# Mutations in a minibinder against Toxin

The target is Toxin, with the sequence: MKLITLSPVFYERYRGCEEILIKQTRPYVCLAVKVDGVTFAIPFRHHIPHKWAFFTVGEAGLDYSKAVVISEWRFINSSTPTIEQEEFNILKGKDALITNGMRKFLIAYRNAVKYPDNKHYDMIRSCSSLQYFHRELRIR

The starting minibinder has the sequence: MSKLFYTEEDEEFDREINRKLDKILEIIHELAKSGDKKVQKAADKLIDINLDLMMAVQAAQEERR

Structure prediction before any mutation:
């Protein structure tokens, strides 16, 4: 389990990407996972309005739909963020479950792109941060 | 001795399974275009079921590599 924050270099590279989560006060804390050779940073979020998440407390948790791809080591800050003991206890032992949740979302996202006329996927296509990482994900 | 050998025969088997999953998904999306709301609702349920199946197949294939 690896907690990270995204660097200013990352936010400059993806400047103007409206569906990438950003705060004015501090970077989002993310959990880094590897799926199919790709490293994702999955952000913690307080109010997740959909099912594509690992929920920790109430509506808070790791939002798979807002994950970003880490293609360069300089996108990650060198300092390791801390989290509350309660959140750490919930996340402990959950690496496989979270990785599988991210994999499931990635499959759903690929299907959403493949079938652009299907309204079932409208939220995924329009709201996921994955729309900015098609090259890294080998999506045409 | 997991992952001792991943052969060309294993690769072709995986490709064949993936082709069948792709065909199933294609058919589900054809059903989703129906003007009949009962058929559309059934197609939406099948999308969710097929997603779970695709996930399980991908995990099994990755374990064998």
């Amino acid at each position: 389990m690896k907690l990270i924050t995204l660097s200013p270099v990352f936010y400059e590279r993806y400047r103007g990407c409206e569906e990438i989560l950003i705060k004015q006060t501090r970077p989002y804390v993310c959990l880094a996972v590897k799926v199919d050779g790709v490293t994702f940073a999955i952000p913690f979020r307080h109010h997740i309005p959909h099912k594509w998440a690992f929920f920790t407390v109430g509506e808070a948790g790791l939002d798979y739909s807002k994950a970003v791809v880490i293609s360069e080591w300089r996108f990650i800050n060198s300092s390791t963020p801390t989290i509350e003991q309660e959140e750490f206890n919930i996340l402990k032992g959950k690496d496989a479950l979270i990785t599988n949740g991210m994999r499931k979302f990635l499959i759903a996202y690929r299907n959403a792109v493949k079938y652009p006329d299907n309204k079932h996927y409208d939220m995924i296509r329009s709201c996921s941060s994955l729309q900015y990482f098609h090259r890294e994900l080998r999506i045409r | 001795m997991s992952k001792l050998f991943y052969t060309e025969e294993d690769e072709e088997f995986d490709r064949e399974i993936n082709r069948k999953l792709d065909k199933i998904l294609e058919i589900i999306h054809e059903l989703a275009k129906s003007g009949d709301k009962k058929v559309q609702k059934a197609a939406d349920k099948l999308i969710d079921i097929n997603l779970d199946l695709m996930m399980a197949v991908q995990a099994a294939q990755e374990e064998r590599r």

All structures and binding effects described here, however plausible, are computed rather than measured.

## Asp44Tyr

The predicted effect of Asp44Tyr is an increase in binding. In the binder's second helix, both aspartate and tyrosine lie against target His120, but the aromatic ring probably offers the histidine a broader surface. Although binder Met55 loses contact with target Ile107, this design becomes the template, the best so far and the basis for further mutation.

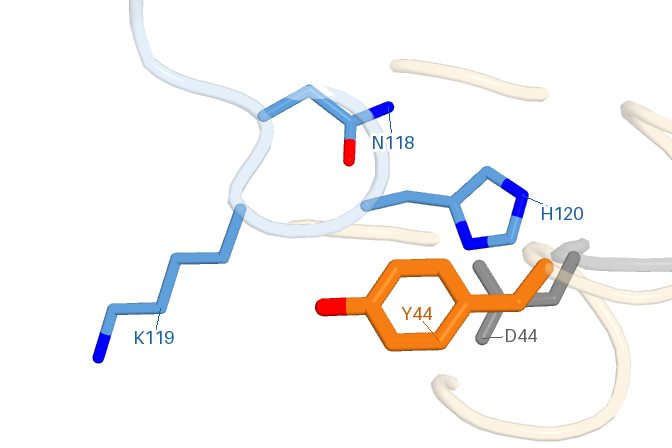
Asp44Tyr, with the old side chain in gray, the new one in orange, and target Asn118, Lys119 and His120 in blue. Here and below, any dashes link polar atoms that lie close in one sampled model; the text goes by what most predictions agree on, which may be fewer bonds.

## Asp48Gly

Asp48Gly is predicted to destabilize the complex. In the template, this second-helix aspartate forms a salt bridge with target Lys51 and a hydrogen bond to target His120. The variant cannot be placed reliably on the target, but glycine can supply neither side-chain interaction and may also loosen the helix. Asp48 stays.

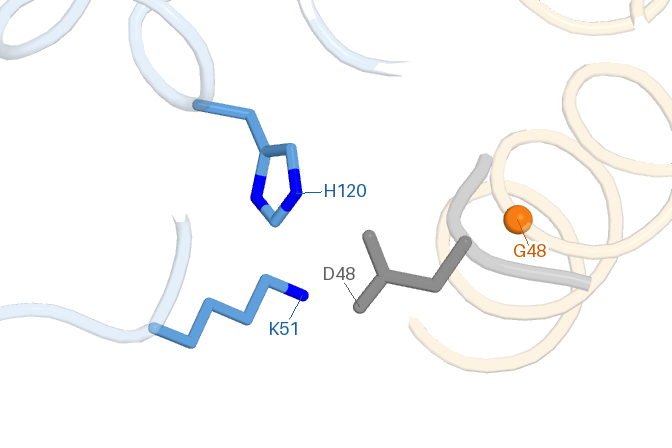
Asp48Gly beside target Lys51 and His120.

## Tyr44Leu

With Tyr44Leu, the binder is expected to underperform the template. Its bound arrangement is uncertain, so whether leucine reaches target His120 as tyrosine does is unknown. The result suggests that a nonpolar side chain alone cannot replace the flat ring, and Tyr44 is kept.

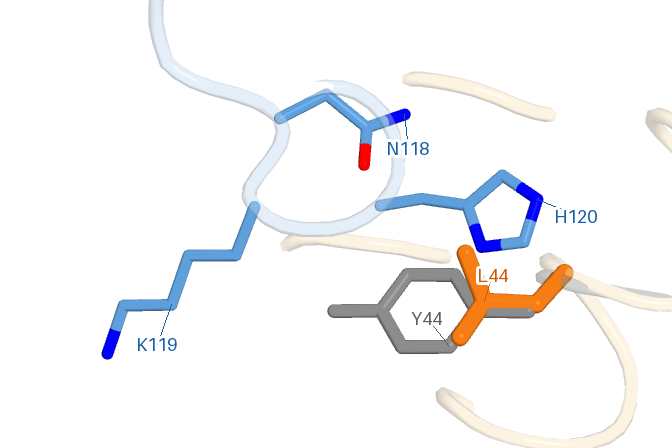
Tyr44Leu laid onto the template's pose, with target Asn118, Lys119 and His120.

## Met55Trp

Met55Trp amounts to a downgrade in predicted binding. The methionine, in the second helix, rests against Asn100, Arg103 and Lys104 on a target helix. No dependable placement emerges for the tryptophan design, whose rigid double ring may be too bulky for this site. The template is unchanged.

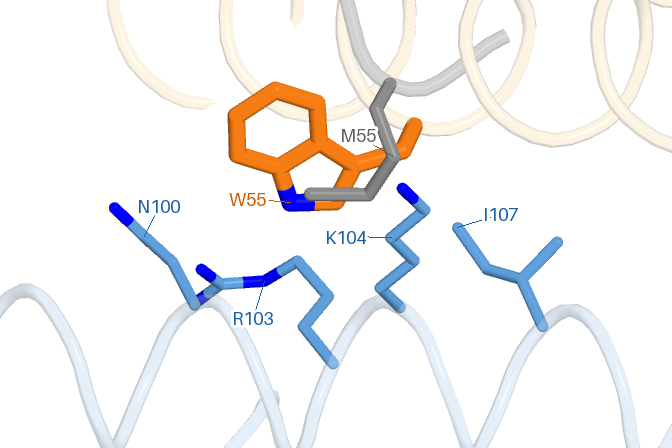
Met55Trp with target Asn100, Arg103, Lys104 and Ile107.

## Met55Gln

For Met55Gln, the computed change in binding is a large decrease, and the mutation is dropped. The new contacts are uncertain. Glutamine is close to methionine in size, which points to polarity: an amide probably suits the hydrocarbon stems of target Arg103 and Lys104 poorly.

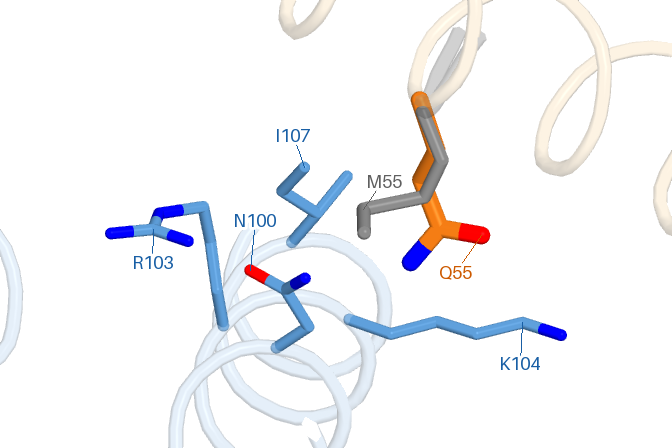
Met55Gln overlaid on the template's pose, near target Asn100, Arg103, Lys104 and Ile107.

## Leu51Lys

Leu51Lys strongly destabilizes the modelled complex. From the second helix, leucine nestles among target Trp52, Lys104, Ile107 and Ala108. The variant has no trustworthy bound structure, but lysine would presumably bring a charge into this largely nonpolar patch, next to the already positive Lys104. The binder keeps Leu51.

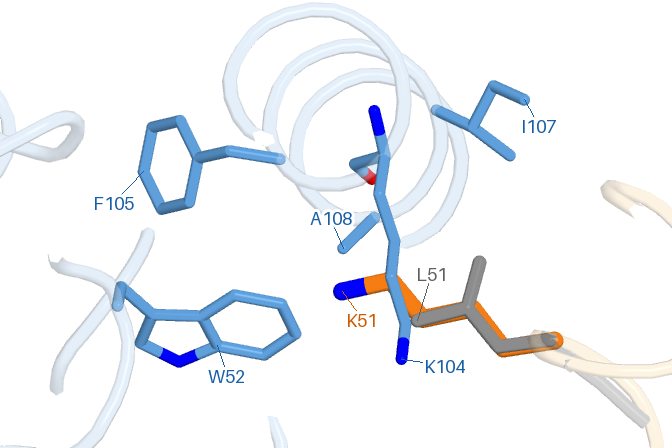
Leu51Lys laid onto the template's pose, among target Trp52, Lys104, Phe105, Ile107 and Ala108.

## Met55Asp

The Met55Asp design is predicted to fall far short of the template and is set aside. A negative charge might seem suited to target Arg103 and Lys104, which methionine touches, yet no reliable binding geometry results. The cost of stripping water from a carboxylate, together with aspartate's weak tendency to form helices, may outweigh any attraction.

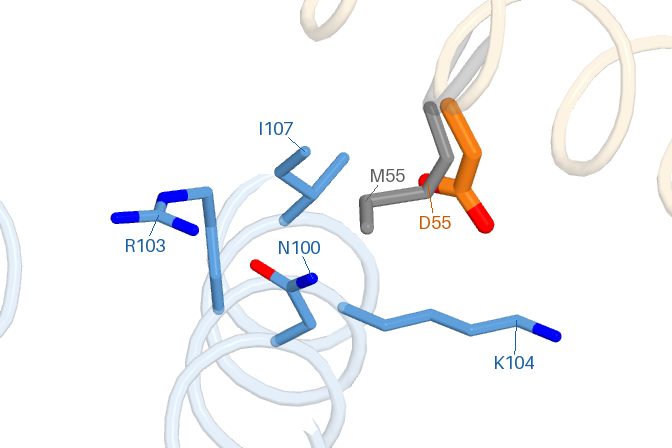
Met55Asp superimposed on the template's pose, with target Asn100, Arg103, Lys104 and Ile107.

## Ile47Val

Ile47Val is a step down in modelled binding. Isoleucine in the second helix touches target His120 and Tyr121, whereas valine, one carbon smaller, reaches only Tyr121. Binder Met55 regains contact with target Ile107, but this apparently does not compensate, and Ile47 remains.

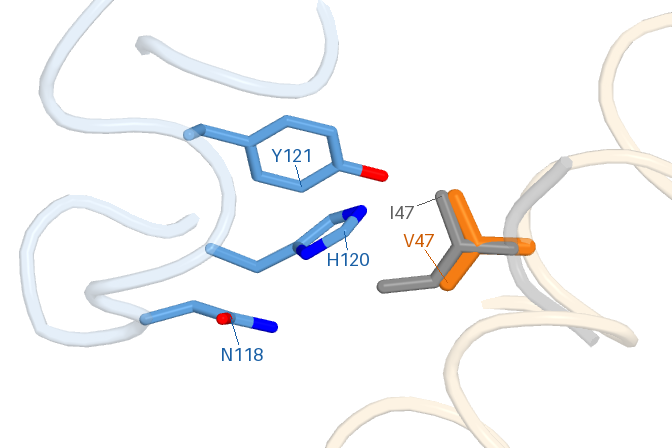
Ile47Val next to target Asn118, His120 and Tyr121.

## Met55Tyr

Predicted binding decreases with Met55Tyr, so the template stands. What replaces methionine's contacts with target Asn100, Arg103 and Lys104 is unresolved. As with tryptophan, a large ring seems to fit poorly here, though it costs less than glutamine or aspartate.

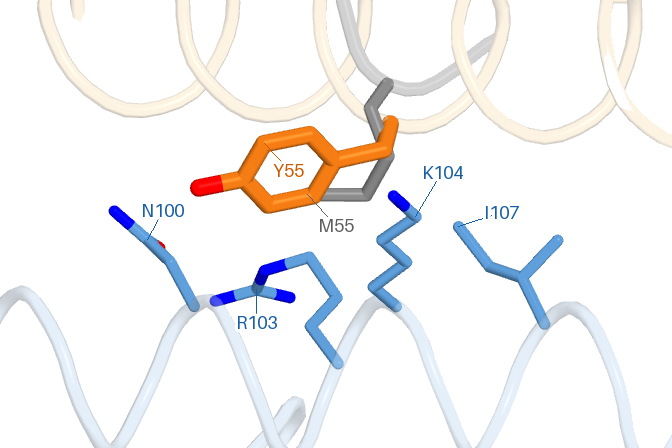
Met55Tyr beside target Asn100, Arg103, Lys104 and Ile107.

## Met55Ala

Met55Ala is predicted to stabilize the complex greatly, and this design becomes the template. Alanine gives up target Asn100 but still touches Arg103 and Lys104. Binder Asp48 gains a salt bridge with target Lys104, while binder Asp52 and Gln58 gain packing against target Lys104 and Ile107, respectively. In exchange, binder Leu25, His29 and Leu51 lose their respective packing against target Tyr115, Asn118 and Trp52.

These scattered changes suggest that a small, nonpolar, helix-favoring residue lets the binder settle differently against the target helix.

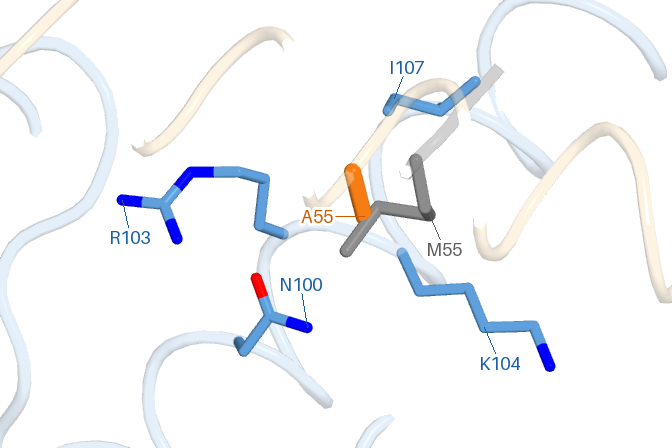
Met55Ala with target Asn100, Arg103, Lys104 and Ile107.

## His29Ser

With His29Ser, the binder is expected to perform far below the template. In the first helix, histidine lies against target Tyr115 and Tyr121 and hydrogen-bonds to the latter. Serine keeps only the Tyr115 contact, probably because it is too short to span both tyrosines. His29 is retained.

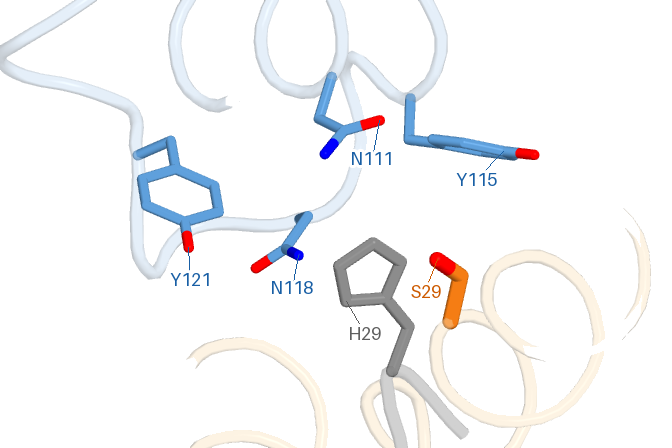
His29Ser among target Asn111, Tyr115, Asn118 and Tyr121.

## Glu62Arg

Glu62Arg counts as a predicted downgrade and is not kept. Near the end of the second helix, glutamate sits close to the like charge of target Asp36, but it also hydrogen-bonds to that residue's backbone and forms a salt bridge with target Arg103. Arginine merely rests against Asp36. Losing the polar interactions appears to cost more than relieving the repulsion gains.

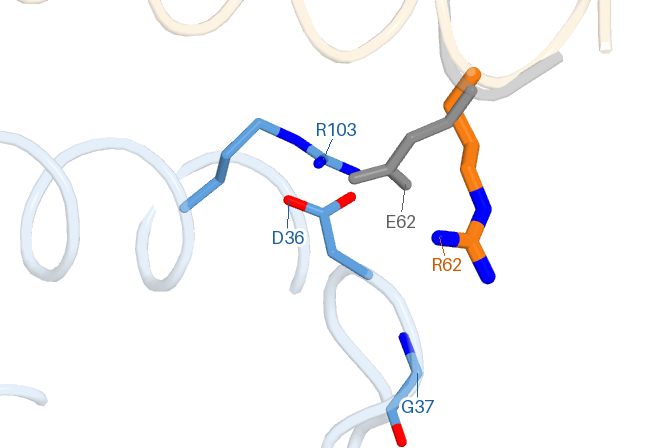
Glu62Arg near target Asp36, Gly37 and Arg103.

## Ala55Leu

The computed result of Ala55Leu is a decrease in binding. Leucine adds target Asn100 and Ile107 to alanine's contacts, and binder Leu25, His29 and Leu51 recover the packing they lost with Met55Ala. However, binder His29 loses its packing and hydrogen bond with target Tyr121, and binder Asp48 its salt bridge with target Lys104. The larger side chain seems to undo the fit that alanine allows, and Ala55 stays.

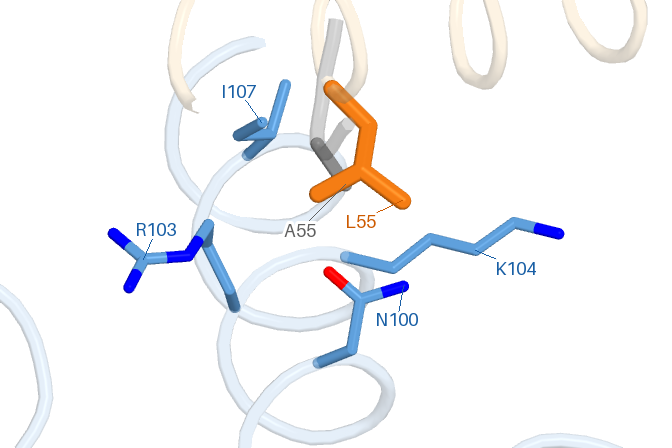
Ala55Leu beside target Asn100, Arg103, Lys104 and Ile107.

## His29Tyr

His29Tyr destabilizes the predicted complex, leaving the template as it is. Tyrosine touches target Tyr115 and Tyr121 and also reaches Asn118, but lacks histidine's hydrogen bond to Tyr121. The penalty is milder than with serine, suggesting that ring packing and the hydrogen bond both contribute.

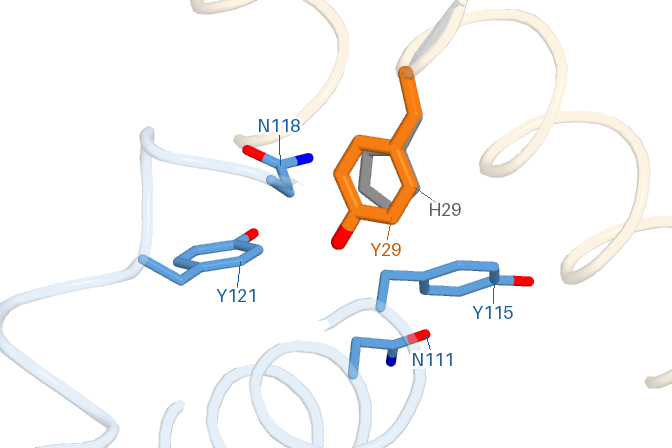
His29Tyr with target Asn111, Tyr115, Asn118 and Tyr121.

## Glu26Ile

The Glu26Ile design trails the template in predicted binding and is discarded. At this first-helix position, both glutamate and isoleucine only graze target Tyr115, so the contacts do not explain the result.

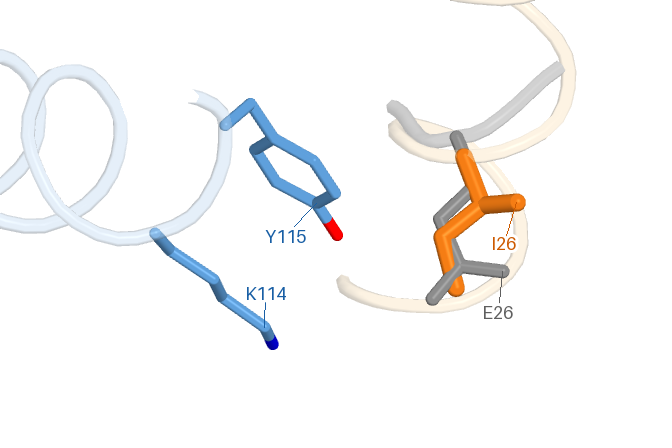
Glu26Ile near target Lys114 and Tyr115.

## Ala32Ser

Ala32Ser is an upgrade to modelled binding. Alanine in the first helix has no consistent contact with the target, whereas serine hydrogen-bonds to Asn118 in a target loop. The hydroxyl probably adds an anchor with little extra bulk, and this design becomes the template.

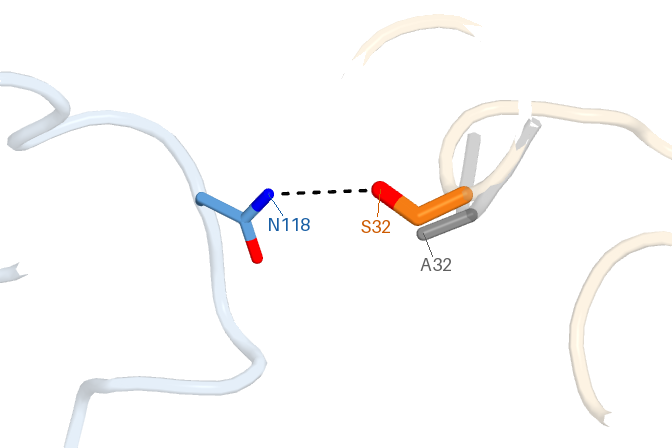
Ala32Ser beside target Asn118.

## Ala59Phe

For Ala59Phe, the expected change in binding is a decrease. Both side chains meet target Arg103 from the second helix, but with phenylalanine, binder Glu62 loses its hydrogen bond to the backbone of target Asp36. The ring may nudge this end of the helix out of place. Ala59 is kept.

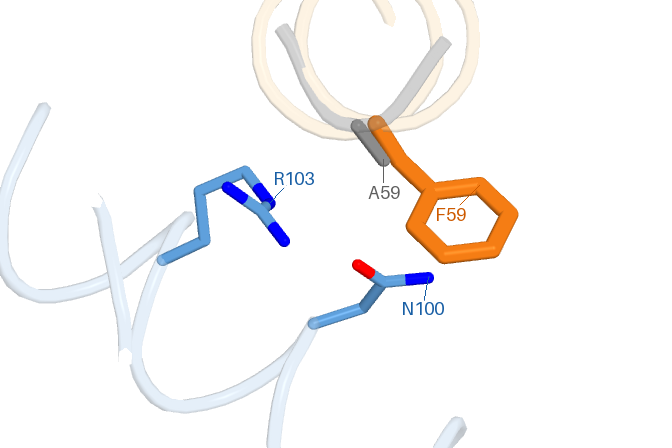
Ala59Phe with target Asn100 and Arg103.

## Ser32Leu

Ser32Leu leaves the predicted stability of the complex about the same, so the template keeps serine. Leucine only brushes target Asn118, and binder His29 hydrogen-bonds to that residue instead, giving up target Tyr121. Binder Leu25 and Leu51 regain target Tyr115 and Trp52, respectively, while binder Ile47 loses target His120. The gains and losses appear to cancel.

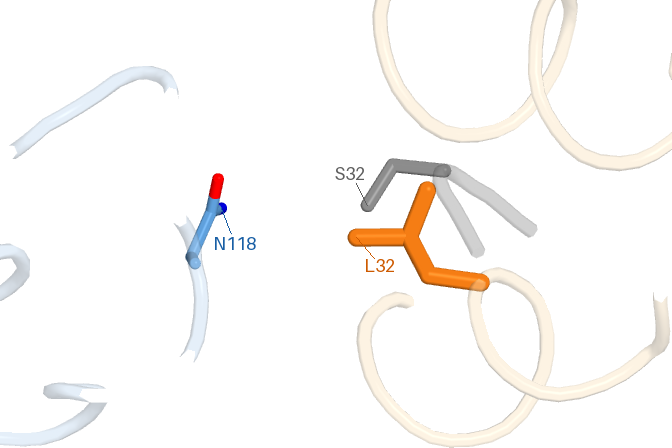
Ser32Leu next to target Asn118.

## Final design

The best design of the series carries Ala32Ser, Asp44Tyr and Met55Ala. Its interface is modelled with confidence, and it is predicted to bind far better than the starting design.

Its sequence is: MSKLFYTEEDEEFDREINRKLDKILEIIHELSKSGDKKVQKAAYKLIDINLDLMAAVQAAQEERR

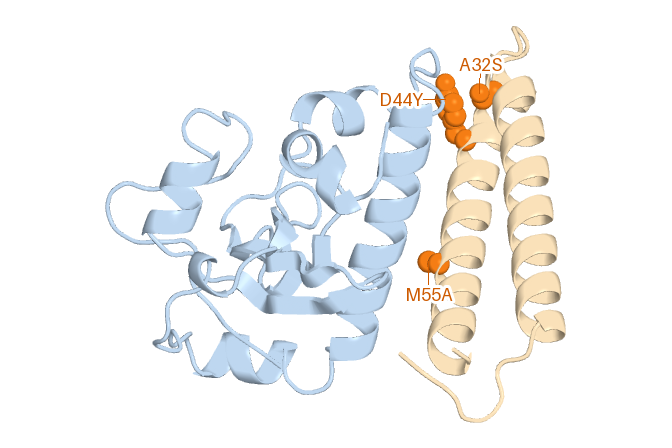
The whole final complex, with the target in pale blue, the binder in pale orange, and side chains that differ from the start as orange spheres.

## What the target wants from a binder

Against the target helix bearing Arg103, Lys104 and Ile107, the predictions favor a compact nonpolar face on the binder: leucine at 51 and alanine at 55 and 59, alongside the unvaried Met54. Around it they favor binder Asp48 and Glu62, which pair with target Lys51 and Arg103. Binder Asp52, also unvaried, pairs with target Lys104.

Along the target loop from Tyr115 to Tyr121, they favor a binder with histidine at 29 for both packing and hydrogen bonding, tyrosine at 44 and isoleucine at 47. Serine at 32 is preferred to alanine, with leucine doing about as well as serine.

The predictions weigh most heavily against lysine at 51, glutamine or aspartate at 55, and shortening His29 to serine. They also disfavor bulky side chains at 55 and 59, and the tested replacements of the acidic residues at 26, 48 and 62.